Designing a nanobody against an Mth938-like protein

The target is an Mth938-like domain-containing protein from Methylophaga.

Target sequence: MKLSEEAVFEFNQIHSYDEQSVTVRQKNTQILKSYDLGFVLTPNQIIENIDVTNIQNLSADTLSALKALAPEVIIFATEAGLSFPLINMAKYFNEQGIGTEFMTLSSACHTYNLLLAEERSVVLLISP

Starting nanobody, numbered sequentially along its chain: QVQLVESGGGLVQAGGSLRLSCAASGSIYIIFIQGWYRQAPGKQRELVATIWGDGSINYADSVKGRFTISRDNAKNTVYLQMNSLKPEDTAVYYCRHRVRVGSKFGLYWGQGTQVTVSS

Backbone model:
């Protein structure tokens, strides 16, 4: 699905997505590039070398890396339903003042662009 | 509650330089995004530069290479170094902070400082 024709020049913006990939309009350059699922996106960074394959058991290093991005909110794009591991992870971030949301890929992409347009510090974690 | 006070504006000839400061006072806060915006007469307010909590920096295309944003966390102050100023840089410059104070998110604006660049 195509989400935007208009660039937000200063920031990474989601252009489109399908069941296998997300296409990002990269900040500053405006180059469109497609990324296979399994990465982290912020308005300023695209992080591919991070293990997000099992969001129910993210490593301590991954949790620390997410926190270091100084998010207002982390959106977890996943088909997984709420579970005790996900609730515990949400609590870990919420106790540190970081919002958490869990939603499908389509909802996550739309929500990311909406929060970006509001100039908010959003982190999108896309699980494969 | 956070209060932001801009300073450093003024009148300068084209090609000159100015350094704006935005001093923050009040409650202890967590920083998400700090930035400078400007509004020229009859125009909409536009983003000039931002510095994020993770250290990332963004500039509007019109100021890249000429303006530099920085911060001094010890002084709770954000700066905008403006070099090679042009008449089209004439505007009121506002600082803005997106922060969290305790459990509450906040967006705070300064009152603005005038920059006038004469040709």
């Amino acid at each position: 699905m195509k989400l935007s024709e208009e660039a937000v020049f200063e920031f990474n913006q989601i252009h489109s997505y399908d069941e296998q990939s997300v296409t990002v309009r990269q900040k500053n350059t405006q180059i469109l590039k497609s990324y296979d699922l399994g990465f982290v996106l912020t308005p300023n960074q695209i992080i591919e070398n991070i293990d997000v394959t099992n969001i129910q058991n993210l490593s301590a290093d991954t949790l620390s890396a997410l926190k270091a991005l100084a998010p207002e909110v982390i959106i977890f794009a996943t088909e997984a339903g709420l579970s005790f591991p996900l609730i515990n992870m949400a609590k870990y971030f919420n106790e540190q003042g970081i919002g958490t949301e869990f939603m499908t890929l389509s909802s996550a992409c739309h929500t990311y662009n909406l929060l970006l347009a509001e100039e908010r510090s959003v982190v999108l974690l896309i699980s494969p | 509650q956070v209060q932001l006070v801009e300073s450093g504006g003024g009148l300068v000839q084209a090609g000159g330089s100015l350094r704006l400061s935005c001093a923050a006072s009040g409650s202890i806060y967590i920083i998400f995004i700090q930035g400078w915006y400007r509004q020229a007469p009859g125009k909409q307010r536009e983003l000039v530069a931002t510095i994020w909590g993770d250290g990332s920096i963004n500039y509007a295309d019109s100021v890249k290479g000429r303006f530099t944003i920085s911060r001094d966390n010890a002084k709770n102050t954000v700066y905008l170094q403006m070099n090679s100023l042009k008449p089209e840089d004439t505007a009121v410059y506002y600082c803005r902070h997106r922060v969290r104070v305790g459990s509450k998110f906040g967006l705070y604006w300064g009152q603005g400082t005038q920059v006038t660049v004469s040709s």

All structures and binding outcomes here are computed predictions, with no affinity measurements behind them.

1. With F32->K in the binder's CDR1 and I57->Q in CDR2, predicted affinity falls sharply. Like F32, K32 lies against target P71 and E72, and it adds a hydrogen bond to the P71 backbone. Q57, like I57, only grazes the target, while binder R98 and R100 lose hydrogen bonds to the target backbone. A flexible lysine may be a poor substitute for a flat ring against proline. The starting sequence remains the working design.

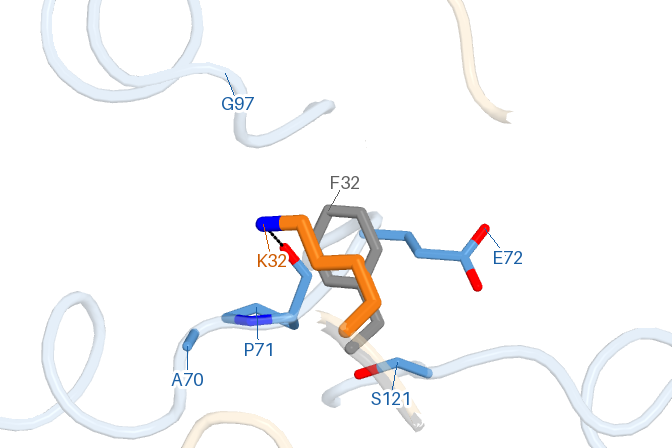
F32->K beside target P71 and E72, with the old side chain gray, the new one orange and target residues blue. Each close-up shows one of several predicted models, with close polar atoms joined by dashes; the discussion ignores those that don't recur across predictions.

2. The CDR2 changes D54->Y and N58->T are computed to be strongly unfavorable, and no reliable binding pose emerges. D54 hydrogen-bonds to target Q45, while N58 bonds to target N44 and the E10 backbone. Tyrosine may be too bulky for the first role and threonine too short for the second. Neither is kept.

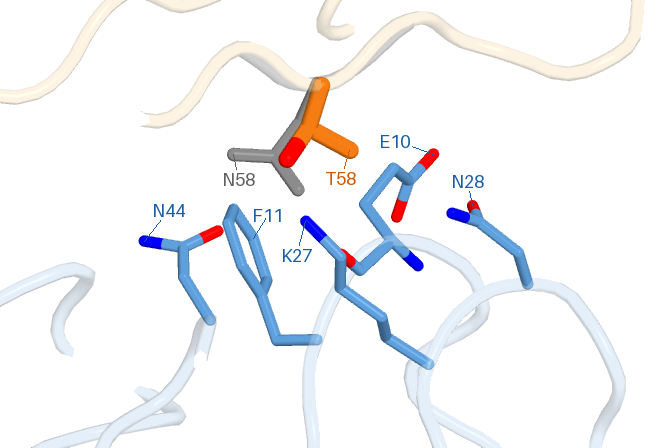
N58->T laid onto the earlier pose, near target E10, F11 and N44.

3. Computed binding goes up with F32->Y in CDR1 and F105->V in CDR3. Y32 keeps the ring contact with target P71 and E72 and adds a hydrogen bond to the backbone of target G97. The smaller V105 still touches E72. The new hydroxyl plausibly helps, though its effect cannot be separated from the valine's. The backbone bonds of binder R98 and R100 lost in variant 1 are lost here too, so they seem dispensable. Both changes enter the working design.

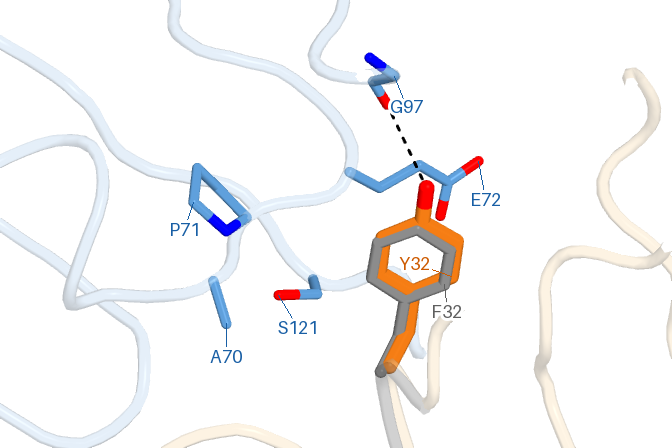
F32->Y beside target P71, E72 and G97.

4. Pairing I33->K in CDR1 with Y59->Q in CDR2 makes predicted affinity fall steeply, leaving no dependable pose. I33 rests against target R120 and S121, whereas Y59 only brushes target E10. A positive charge beside R120 is the likelier problem, and the pair is dropped.

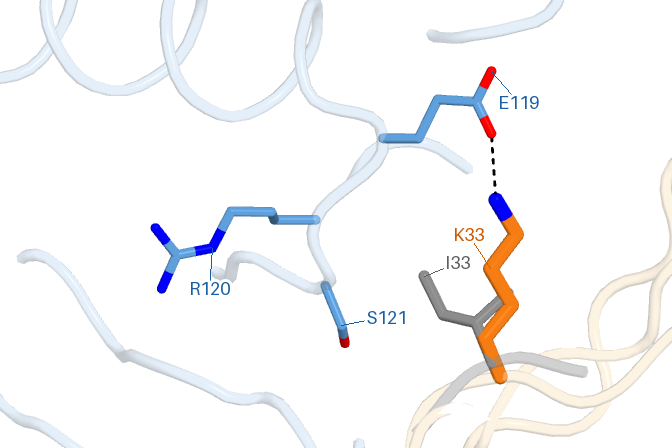
I33->K beside target E119, R120 and S121.

5. This variant combines I30->T, T50->M, Y59->R and R96->D. Computed binding goes far down, and the complex cannot be modelled with confidence. Binder I30 touches target G97, and T50 and Y59 are marginal to the interface. R96 in CDR3 forms a salt bridge with target E119, so aspartate would turn attraction into repulsion. That is a plausible cause, though not an isolated one. The working design stands.

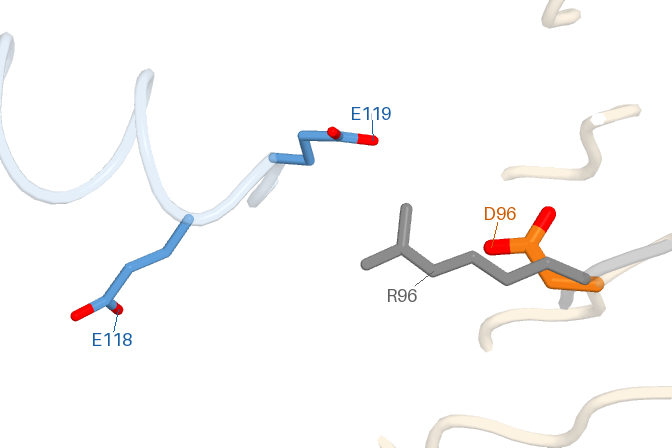
R96->D laid onto the earlier pose, near target E118 and E119.

6. Y32->K together with R96->K is computed to be very unfavorable, with no credible pose. Lysine at 32 gives up the ring that lies on target P71 and E72, as in variant 1. Lysine at 96 preserves the charge facing target E119 but lacks arginine's reach and broad hydrogen-bonding group. Either loss could matter, and both changes are discarded.

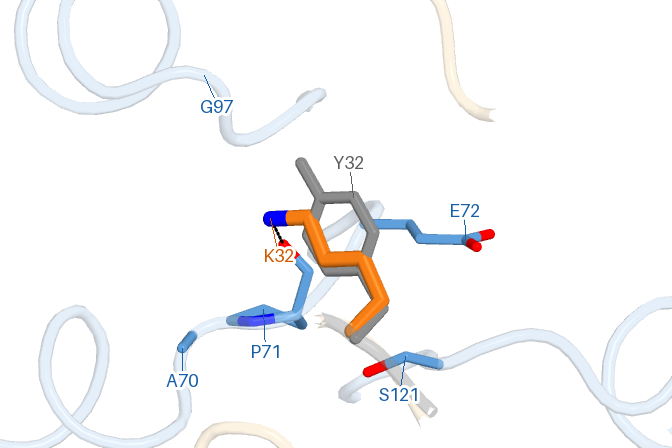
Y32->K beside target P71, E72 and G97.

7. Predicted affinity falls a long way with S56->T in CDR2 and R98->S in CDR3, and the pose becomes uncertain. S56 sits against target N44, where threonine adds only a methyl group. R98 makes a salt bridge with target E72 and lies along target R120, despite their like charges. Serine can neither span that distance nor supply the charge, which may explain the decline. Neither change stays.

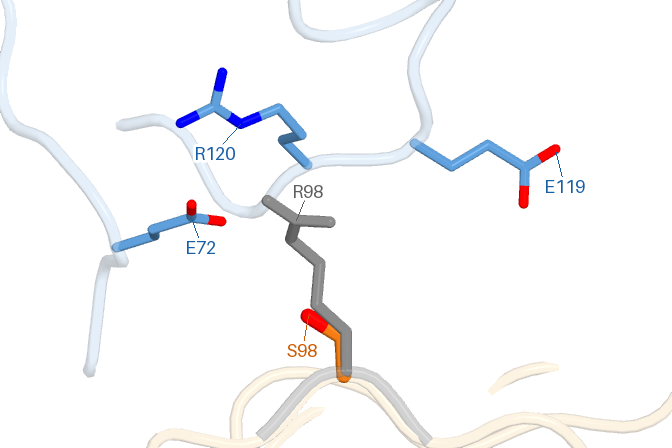
R98->S laid onto the earlier pose, near target E72, E119 and R120.

8. With R96->H and R100->L, both in CDR3, computed binding goes down sharply and no pose is trustworthy. Histidine is shorter than arginine and mostly neutral, so it probably cannot maintain the salt bridge to target E119. Leucine has no polar group to reproduce R100's hydrogen bond to the target G97 backbone in this model. Both arginines are retained.

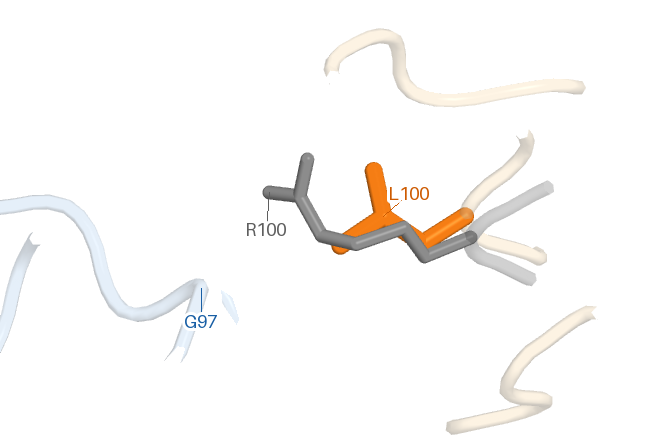
R100->L laid onto the earlier pose, near target G97.

9. On its own, D54->L in CDR2 is computed to be strongly unfavorable, and the binder has no well-defined placement. D54 hydrogen-bonds to target Q45 and touches target L69. Leucine might suit L69, but its side chain offers Q45 no partner. Because the change is isolated, this is direct computed evidence that position 54 matters, probably through its polar group. D54 stays.

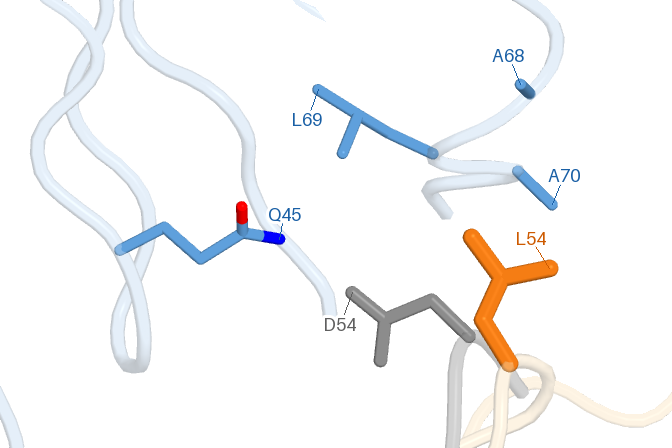
D54->L beside target Q45, A68, L69 and A70.

10. The next variant carries S56->A, I57->V, N58->L and R100->K. Predicted affinity falls heavily, and no convincing complex forms. The changes at 56, 57 and 100 are chemically modest. Leucine at 58, however, cannot make asparagine's hydrogen bonds to target N44 and the E10 backbone. Together with variant 2, this suggests that the amide is valuable, although it is never changed alone. None is carried forward.

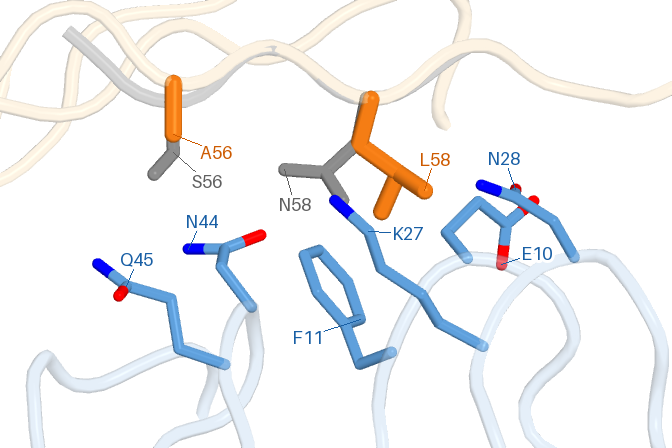
N58->L and S56->A laid onto the earlier pose, near target E10, F11 and N44.

11. Computed binding goes far down with I33->S and R98->Q, leaving the pose unresolved. Serine offers less surface than isoleucine against target R120 and S121, and glutamine lacks the charge that pairs with target E72. Both residues touch R120 in the working design, so the changes may weaken the same patch. Both are set aside.

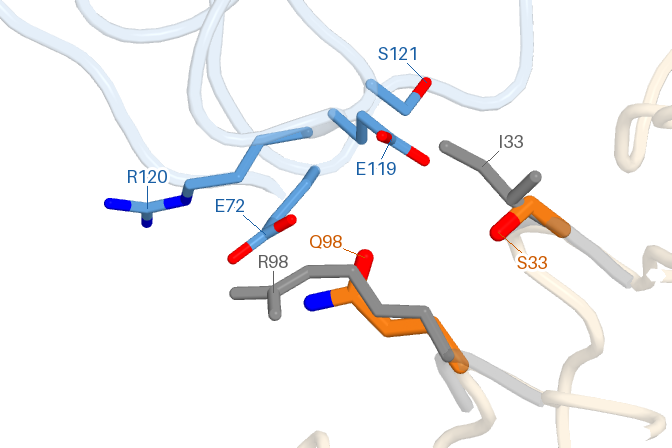
R98->Q and I33->S laid onto the earlier pose, near target E72, R120 and S121.

12. The combination of Y32->G, D54->E, I57->R and R100->L is computed to be highly unfavorable and yields no reliable pose. Glycine removes the whole side chain that meets target P71, E72 and G97. Glutamate keeps the charge at 54 but may be too long to meet target Q45 well. With the marginal I57 and the G97-contacting R100 also replaced, the cause cannot be assigned. The working design is unchanged.

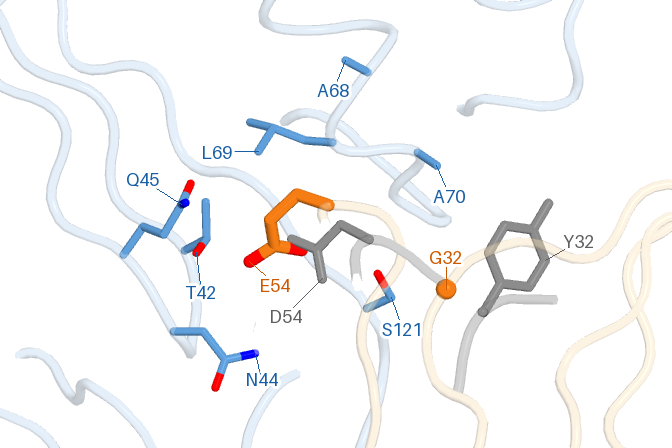
D54->E and Y32->G, with target Q45, L69, A70 and S121.

13. With Y29->F and Q34->M in CDR1, G53->A in CDR2 and V99->A in CDR3, predicted affinity rises. Y29 had no persistent contact, but F29 settles against target Q96 and G97. A53 grazes target L69 and A70, while M34 and A99 make no lasting contact. The pose shifts: binder N58 trades its bond to the target E10 backbone for one to target K27, and binder I33 and Y37 lose packing against R120 and E119, respectively. The new ring contact may account for the gain, but it is not tested alone. All four changes join the working design.

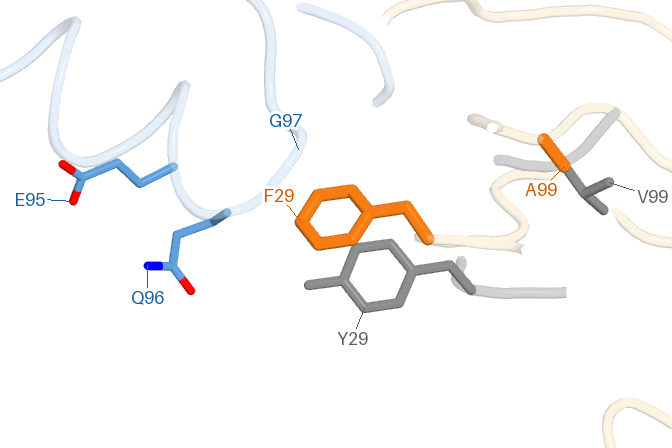
Y29->F and V99->A, with target E95, Q96 and G97.

14. F29->P with S56->K makes computed binding go down steeply. P29 loses the ring's contact with target Q96 and G97, and proline may also reshape CDR1. K56 keeps serine's contact with target N44, reaches target F11 and hydrogen-bonds to the E10 backbone, while the pose moves and binder N58 lets go of target K27. Added contacts at one site do not guarantee a gain overall. The pair is rejected.

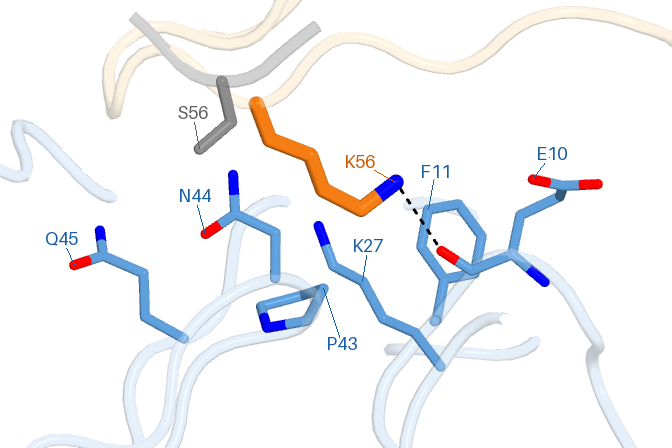
S56->K beside target E10, F11, K27 and N44.

15. Predicted affinity falls sharply for I33->Y, W52->Q, D54->Q and S56->T. W52 in CDR2 covers target F11, P43 and S121, whereas Q52 only skims target N44 and S121. Q54 touches target A68 and L69 but loses the bond to Q45. The pose shifts, and binder N58 loses its bonds to target K27 and N44. New hydrogen bonds, from Y33 to the target E119 backbone and from T56 to Q45, apparently cannot compensate, perhaps because so much tryptophan surface is gone. None is kept.

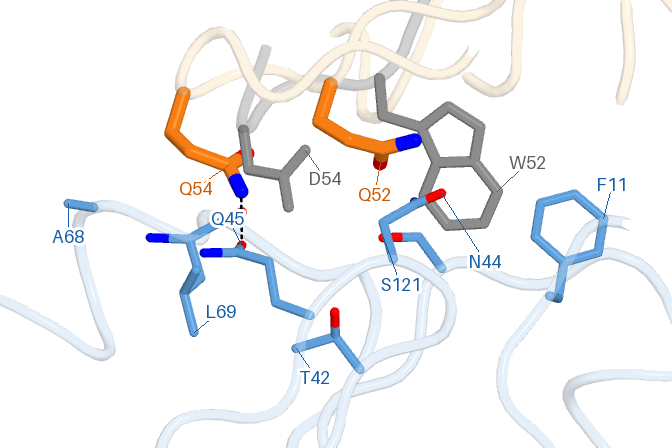
D54->Q and W52->Q, with target F11, N44, Q45, L69 and S121.

16. The single change L107->D in CDR3 is computed to be favorable. Neither residue makes a lasting target contact. Elsewhere, binder I33 and Y37 regain their packing on target R120 and E119, binder L47 meets target E10, and binder N58 loses its bond to target K27. The effect is presumably indirect, perhaps through the shape of CDR3, but the contacts do not reveal how. D107 enters the working design.

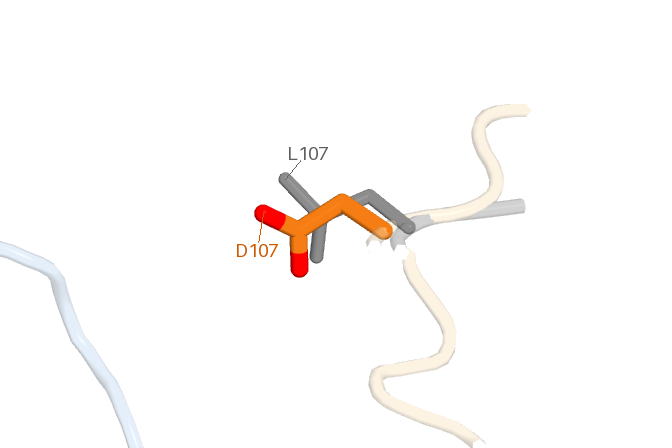
L107->D, with no target residue close enough to be drawn.

17. With Y32->L, D54->N, S56->V and Y59->F, computed binding goes down by a wide margin. L32 still touches target E72 but loses P71 and the bond to the G97 backbone. Binder F29 leaves target Q96 and G97, and binder N58 loses a bond to the target E10 backbone, although binder R100 gains one to G97. N54, V56 and F59 keep their predecessors' contacts, including the bond from 54 to target Q45. The loosened CDR1 is therefore the likeliest cause, and the changes are dropped.

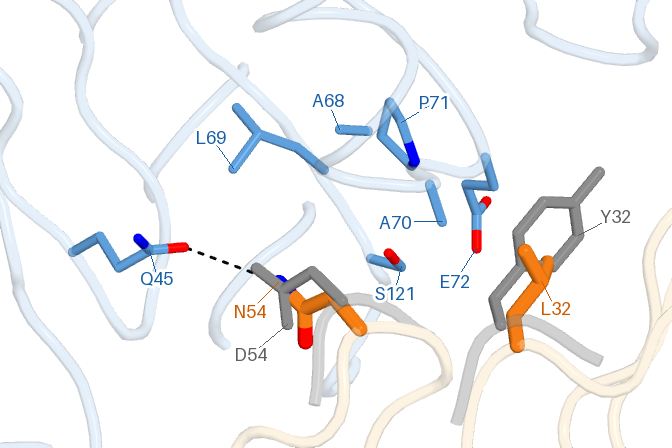
Y32->L and D54->N, with target Q45, L69, P71 and E72.

The best design overall is variant 16, which carries Y29->F, F32->Y, Q34->M, G53->A, V99->A, F105->V and L107->D. Its predicted affinity is far above that of the start, and its interface is modelled with confidence.

Final sequence: QVQLVESGGGLVQAGGSLRLSCAASGSIFIIYIMGWYRQAPGKQRELVATIWADGSINYADSVKGRFTISRDNAKNTVYLQMNSLKPEDTAVYYCRHRARVGSKVGDYWGQGTQVTVSS

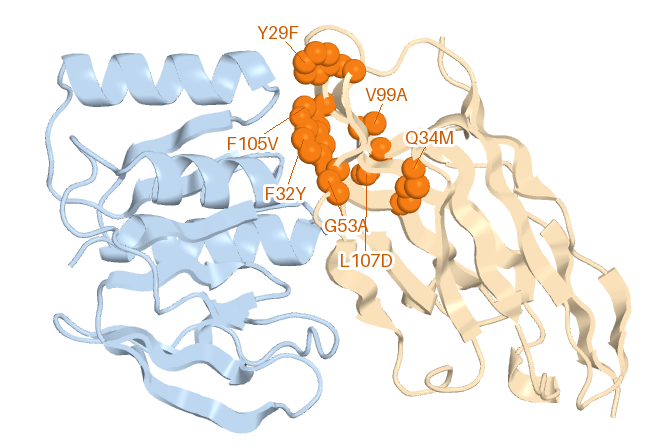
The final complex, with the target pale blue, the binder pale orange and side chains that differ from the start as orange spheres.

Against this mostly loop-built site, the predictions favor aromatic rings in the binder's CDR1: phenylalanine at 29 on target Q96 and G97, and tyrosine at 32 on P71 and E72, with a hydrogen bond to the G97 backbone. Nonpolar I33 sits against target R120 and S121.

In CDR2, they favor the broad W52 ring over target F11, P43, N44 and S121, alongside short polar side chains: D54 for target Q45, S56 against N44, and N58 for N44 and the E10 backbone. In CDR3, they favor arginines at 96 and 98, facing target E119 and E72, and accept valine at 105 and aspartate at the noncontacting 107. Framework Y37, L47 and K64 also meet the target, but are never varied.

The predictions argue against leucine at 54, the only unfavorable change tested alone. More tentatively, since the other changes come in groups, they argue against removing the rings at 29, 32 or 52, putting a positive charge at 33, losing the amide at 58, or replacing the arginines that face the target's glutamates.